Q: How does a nanobody hold on to a mostly helical surface of greasy side chains and tyrosine rings, with a lysine and a glycine-rich loop close by? That is the problem posed by this site on a bacterial helix-turn-helix conjugative transposon-like domain-containing protein.

The target sequence is: MNETTANTPHIQGGKGLLPYPVIVSAVSGDVDAMNTVLKYYEGYINTLSTRTMYDETGCPHPWLDMELRRRLETKLIITVMTFNVA

The starting nanobody (VHH) is: QVQLVESGGGLVQPGGSLRLSCAASGFPVGLLDVNWYRQVPGQGLEWVTSIDLFDDLSYADSVKGRFTVSRDNPKSTVSLQMNSLKPEDTGVYYCMAGPPFNPDPEHWGQGTQVTVSS

Modelled complex:
């Protein structure tokens, strides 16, 4: 189990799951609940949106691709709205 | 109280296909990173494939081109299509899910047996 965790990109310290009632509220269109969902996944989205850019000397620099970040946030919102929560 | 239930295992001849399913209840699977592992007889637990909430897919080299993972968010299920099966694919297949980054707590299904034999 732990070996698989080590192979997964972007492993950060443990977070619990979002409370289910927050997800239900977000699916129902509650803006505060959706913002809570976005905040929970913010770190993951930022990591996926950070590119490595190399300068003329070959040194790597992180760069946050804001357009990609916005697309992933939008995809998350749309995906949440498709859930069938009981 | 996330619960995961695998299904779709069985006995198949080499070269055959199976489709495994992992159904999540108590939390939508679309907000989890989902992994498939297998326990091969005489070996440890081996990672097979992953799908994240943005449909970023990863495969172990031993299954690339033969296995396809997918997710159905409204049904809260993840599927593993296994083609061109080989005897070395024999094992118990588990789905495991957790939040992205660090899957803590890890949620594991009970497993489903896949047997590839002549």
């Amino acid at each position: 189990m732990n070996e698989t965790t080590a192979n997964t990109p972007h492993i950060q310290g443990g977070k619990g799951l979002l409370p289910y009632p927050v997800i239900v509220s977000a699916v129902s269109g509650d803006v505060d609940a959706m913002n809570t969902v976005l905040k929970y996944y913010e770190g993951y989205i930022n990591t996926l949106s950070t590119r490595t850019m190399y300068d003329e000397t070959g040194c790597p620099h992180p760069w946050l691709d804001m357009e990609l970040r916005r697309r992933l946030e939008t995809k998350l919102i749309i995906t949440v709205m498709t859930f069938n929560v009981a | 109280q996330v619960q995961l239930v695998e299904s779709g295992g069985g006995l198949v001849q080499p070269g055959g296909s199976l489709r495994l399913s992992c159904a999540a209840s108590g939390f939508p699977v679309g907000l989890l990173d989902v992994n498939w592992y297998r326990q091969v007889p005489g070996q440890g637990l081996e990672w097979v494939t992953s799908i994240d909430l943005f449909d970023d897919l990863s495969y172990a080299d031993s299954v690339k081109g033969r296995f396809t993972v997918s997710r159905d968010n409204p049904k809260s299920t993840v599927s593993l299509q296994m083609n061109s099966l080989k005897p070395e694919d024999t094992g118990v297949y588990y789905c495991m899910a957790g939040p992205p980054f660090n899957p803590d707590p890890e949620h594991w299904g009970q497993g489903t047996q896949v047997t590839v034999s002549s």

A: It has to cover the nonpolar patches while leaving polar groups with a partner or access to water. Every structure and binding effect here is a prediction model's plausible guess, and none is a measurement. Numbering runs sequentially along each chain, without an antibody scheme.

At the start, the binder's CDR1 loop lies across the target's L17, L18, Y20, I23, Y41 and F83. CDR2 meets the helical stretches around the target's Y44 and K75, and CDR3 reaches its L17, Y41, G43, Y44 and T47. Each candidate is made from the best design so far and compared with it.

Q: What does G30D do in the binder's CDR1?

A: It is predicted to weaken binding greatly. G30 only grazes the target's T79 and F83, and with aspartate the model cannot place the binder reliably. There may be no room for a charged side chain, or the loop may need glycine's backbone freedom.

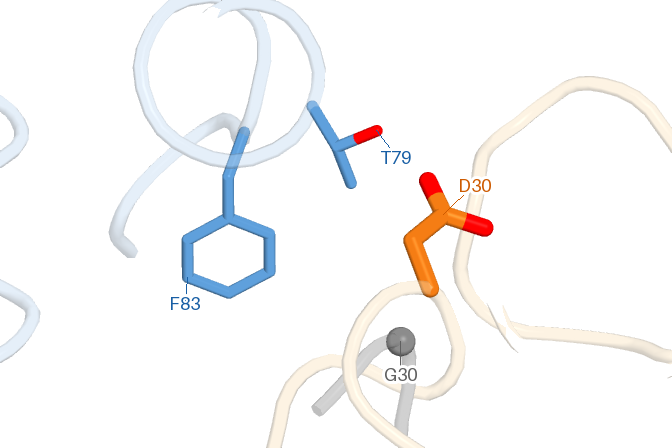
G30D beside the target's T79 and F83, with the old side chain gray, the new one orange and target residues blue. Each close-up shows one of several predicted models, with close polar atoms joined by dashes; the text follows the consensus of the predictions, so the two can differ.

Q: And L31F, next door?

A: Predicted binding is much weaker. The binder's L31 nestles against the target's I23, Y41 and F83, and its backbone hydrogen-bonds to Y41. Phenylalanine yields no trustworthy bound arrangement. It is just as nonpolar, so the likely trouble is fitting a larger, rigid ring into that space.

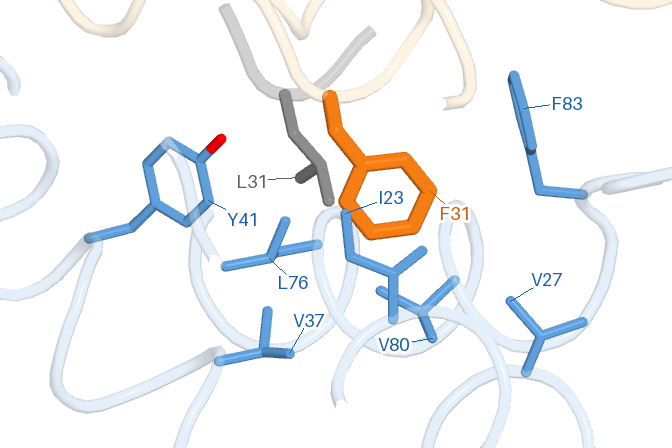
L31F among target residues including I23, Y41, V80 and F83.

Q: How does D33N, also in CDR1, compare?

A: This replacement is predicted to strengthen binding, and it becomes the best design so far. Both side chains only brush the target's Y44, but the binder's F101 gains contact with the target's Y40 and Y41. Asparagine keeps the shape and drops the charge, which may make it easier to shield from water near those rings.

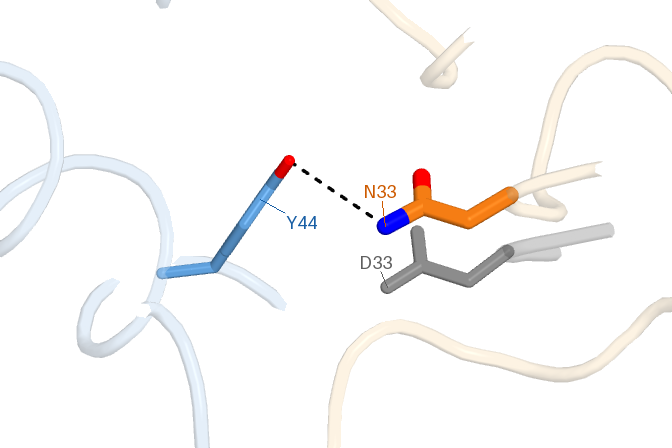
D33N next to the target's Y44.

Q: With N33 in place, what about N102V in CDR3?

A: Predicted binding is weaker. The binder's N102 skims the target's I11 and G13, while valine skims G14 and K15. A backbone hydrogen bond that the best design so far makes from its P74 to the target's N84 also goes. This loop probably offers valine little nonpolar surface in return for giving up a polar group.

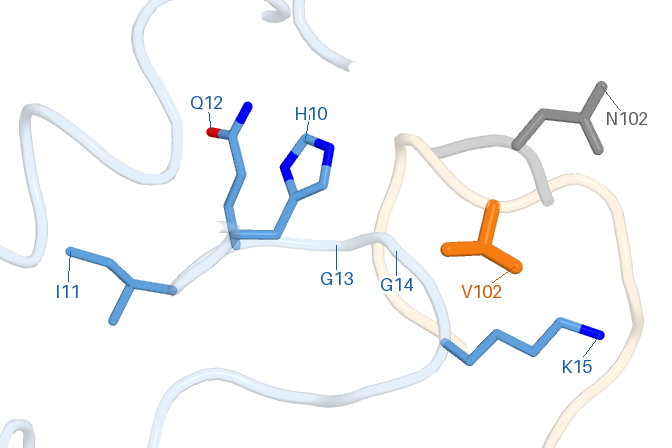
N102V alongside the target's stretch from H10 to K15.

Q: D55E lengthens an acidic side chain in CDR2. Does that matter?

A: Predicted binding is about the same, so D55 stays. Its salt bridge with the target's K75 dwindles to a faint contact with glutamate, and the bond from the binder's P74 to the target's N84 is lost. Neither interaction seems essential, perhaps because water competes well for such partners.

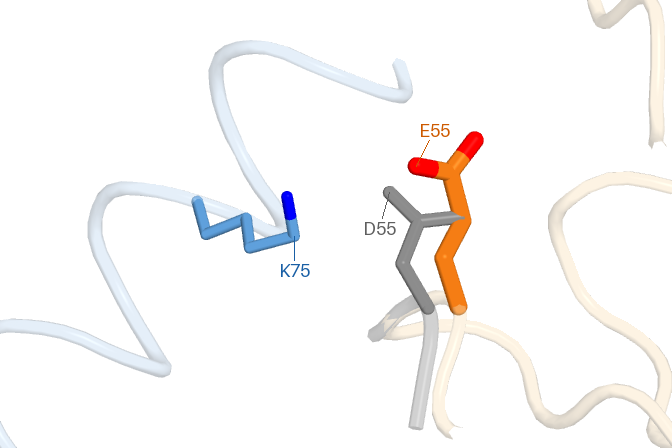
D55E near the target's K75.

Q: What follows from F27L in CDR1?

A: A large drop in predicted binding. The binder's F27 rests on the target's L17, L18 and I23, whereas leucine hardly reaches L17 and I23. The binder shifts, and its P74 loses the bond to the target's N84. The broad ring appears to span this patch in a way the smaller side chain cannot.

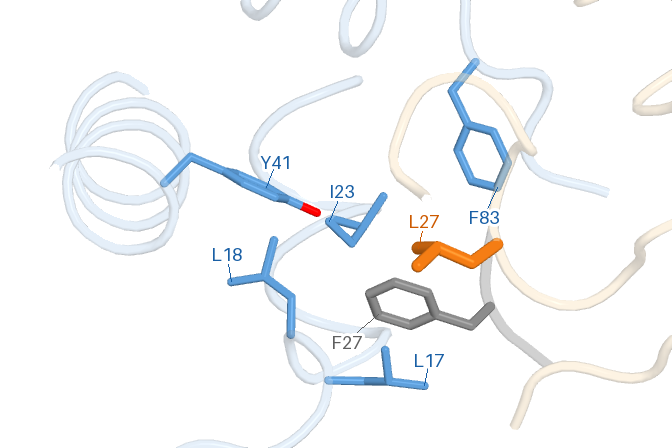
F27L with the target's L17, L18, I23, Y41 and F83.

Q: Next is D52V in CDR2.

A: It is predicted to weaken binding sharply. The binder's D52 lies against the target's Y44 and hydrogen-bonds to it; valine cannot make that bond and scarcely meets the ring. The binder's L31 also trades the target's I23 and F83 for L76 and T79, while its H107 picks up the target's L17. The aspartate probably helps position the loops, most simply by accepting a hydrogen bond from the tyrosine hydroxyl.

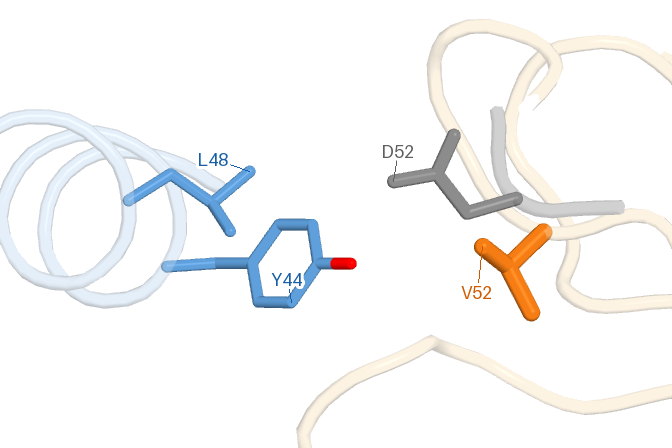
D52V beside the target's Y44 and L48.

Q: L53I swaps one isomer for another in CDR2. What happens?

A: Predicted binding is stronger, making this the best design so far. Either side chain sits against the target's Y41 and Y44. The binder even loses its D55 salt bridge to the target's K75 and its P74 bond to N84, so the contacts do not explain the gain. Isoleucine branches closer to the backbone and may suit the rings or steady the loop.

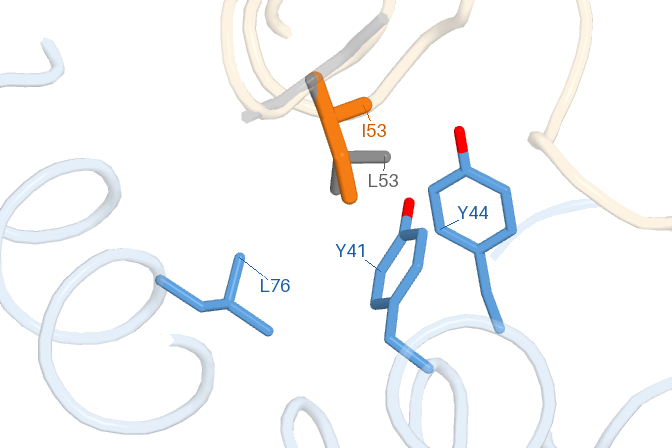
L53I with the target's Y41, Y44 and L76.

Q: How does N102V fare now that both N33 and I53 are present?

A: Again it is predicted to weaken binding. Here the binder's N102 lightly meets the target's G14 and K15, and valine only K15. The bond to the target's N84 is already absent, so losing it cannot explain both results. A preference for a polar residue beside this loop fits them better.

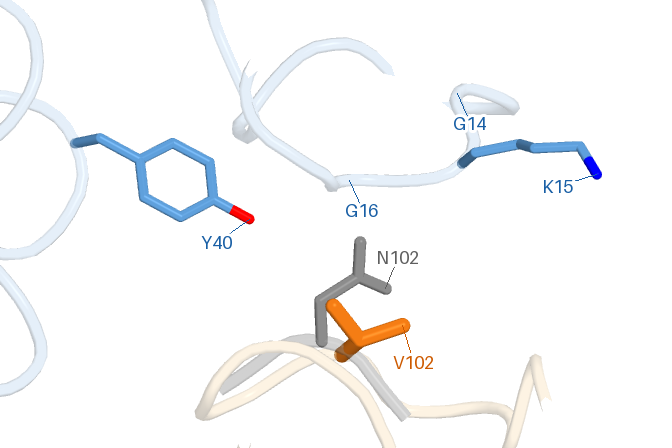
N102V near the target's G14, K15, G16 and Y40.

Q: What about P105E, further along CDR3?

A: Stronger binding is predicted, and E105 joins N33 and I53 in the best design so far. Proline only grazes the target's G16, while glutamate settles against it. The binder's P99 gains the target's Y40, and its F101 exchanges Y40 for T47. Glutamate's longer reach or freer backbone may let CDR3 seat better; no new salt bridge appears.

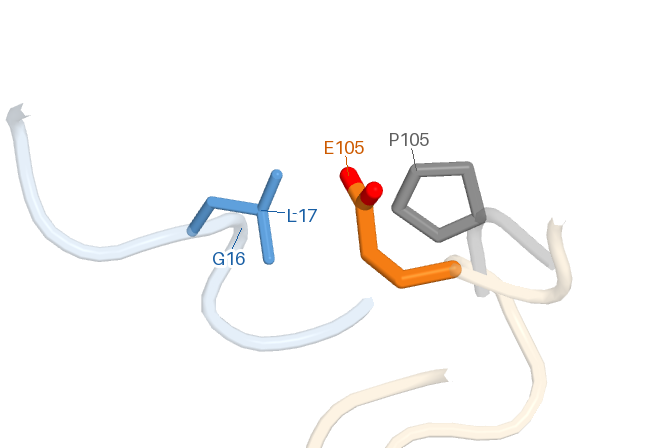
P105E next to the target's G16 and L17.

Q: F54Y adds a hydroxyl in CDR2. What is the effect?

A: Predicted binding is far weaker. The binder's F54 sits among the target's Y44, I45, L48, L72, K75 and L76, with a backbone hydrogen bond to K75. Tyrosine keeps most of these neighbours but loses I45 and the hydrogen bond, and the binder's L31 leaves the target's F83. The hydroxyl probably pushes the ring out of position in a snug, largely nonpolar pocket.

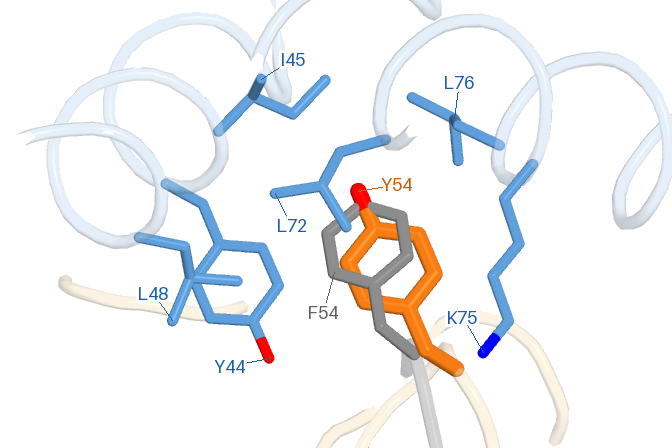
F54Y amid the target's Y44, I45, L48, L72, K75 and L76.

Q: And P100L in CDR3?

A: That replacement is predicted to weaken binding greatly. The binder's P100 leans on the target's Y41 and Y44, but leucine keeps only Y44. Elsewhere, the binder's framework N73 leaves the target's F83, and its L31 gains the target's V80. Proline stacks well on aromatic rings and restrains the backbone, and leucine may reproduce neither effect.

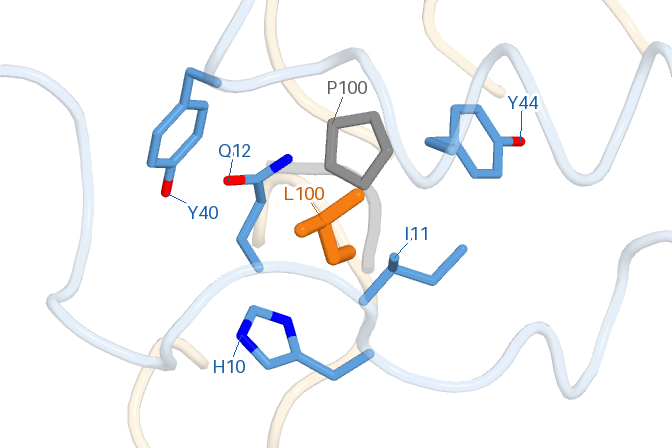
P100L, with the old binder laid onto the new pose, near the target's H10, I11, Q12, Y40 and Y44.

Q: What does P100R do at the same position?

A: Predicted binding is much weaker here too. Arginine also keeps the target's Y44 and loses Y41, while the binder's F101 moves from the target's T47 to Y41. Since nonpolar and charged side chains lose the same contact, proline's compact, rigid shape is the likelier requirement.

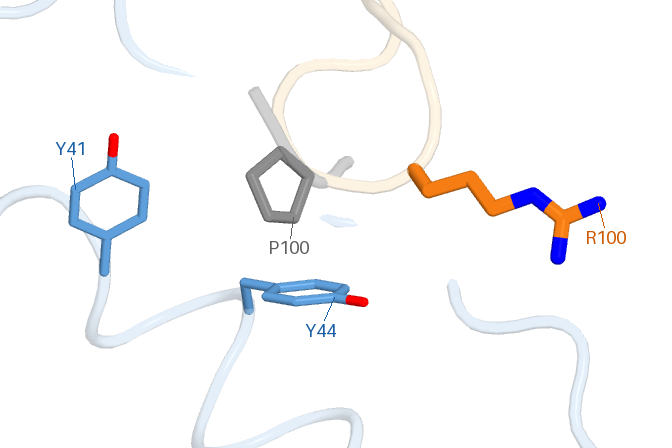
P100R beside the target's Y41 and Y44.

Q: Back in CDR1, how does F27K turn out?

A: It is predicted to weaken binding substantially. Lysine holds on to the target's I23 but gives up L17 and L18, and a new contact between the binder's F101 and the target's Q12 does not compensate. Charge probably suits this greasy patch poorly, although the leucine result suggests that losing the ring is costly in itself.

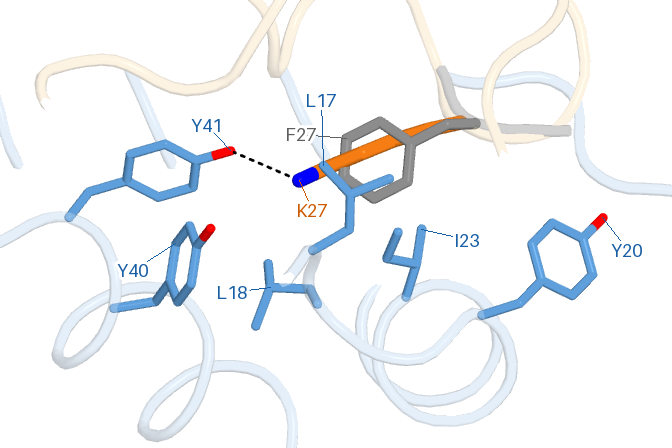
F27K with target residues including L17, L18, Y20 and I23.

Q: What comes of I53M in CDR2?

A: Weaker predicted binding, so I53 stays. Methionine still meets the target's Y41 and Y44, but the binder's D52 no longer lies snugly against Y44. The binder's L31 slides from the target's I23 and F83 to T79 and V80, and its N73 picks up T79. Isoleucine ranks above both leucine and methionine, suggesting that its compact branching keeps the neighbours aligned.

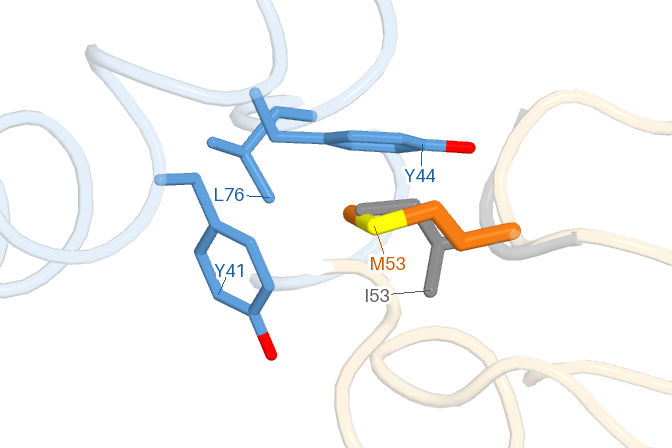
I53M among the target's Y41, Y44 and L76.

Q: And G26S in CDR1?

A: Predicted binding is essentially unchanged, and G26 is kept. Glycine and serine each make only glancing contact with the target's Y20, and the binder's P99 losing the target's Y40 has no evident cost. This edge position seems to have room for a small side chain.

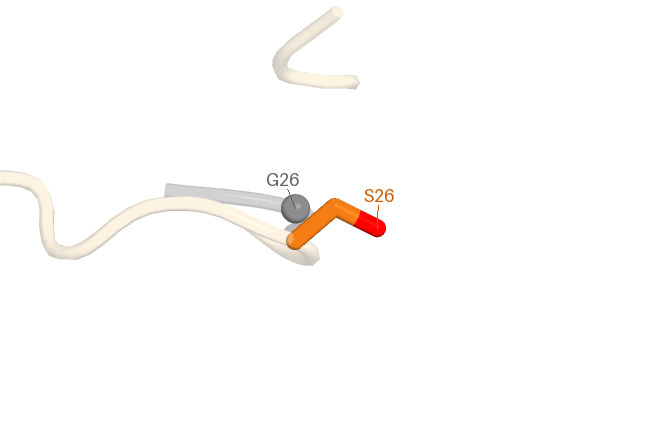
G26S, with no target residue close enough to be drawn.

Q: Which design is best overall?

A: The one carrying D33N+L53I+P105E. Its predicted binding is far stronger than that of the start, and its interface is modelled with confidence. The salt bridge from its D55 to the target's K75 is present again.

Its sequence is: QVQLVESGGGLVQPGGSLRLSCAASGFPVGLLNVNWYRQVPGQGLEWVTSIDIFDDLSYADSVKGRFTVSRDNPKSTVSLQMNSLKPEDTGVYYCMAGPPFNPDEEHWGQGTQVTVSS

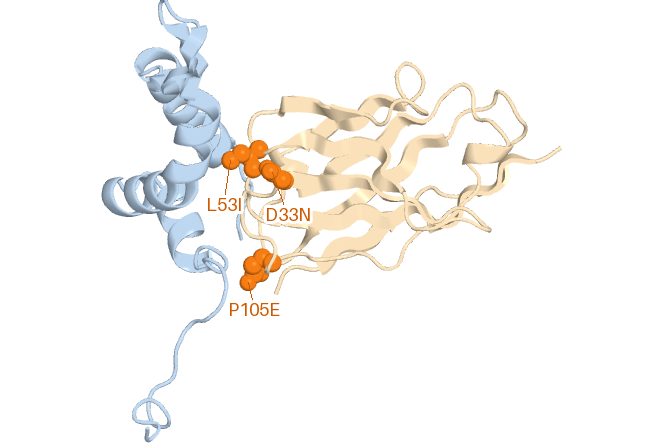
The whole final complex, with the target pale blue, the binder pale orange and the side chains that differ from the start as orange spheres.

Q: So what does this target want from a binder?

A: The predictions favor closely fitted nonpolar side chains. On the binder, that means F27 over the target's L17, L18 and I23; L31 against its I23, Y41 and F83; and F54 in its pocket lined by I45, L48, L72 and L76. The target's Y41 and Y44 are best met by the binder's branched I53 and rigid P100, with D52 hydrogen-bonding to Y44.

Around that core, the predictions favor a binder with glycine at 30, neutral asparagine at 33, polar asparagine at 102 and glutamate at 105, while conservative replacements at 26 and 55 make little difference. They argue against losing the ring at 27 or the proline at 100, adding a ring at 31 or a hydroxyl at 54, and putting aspartate at 30, methionine at 53, or valine at 52 or 102.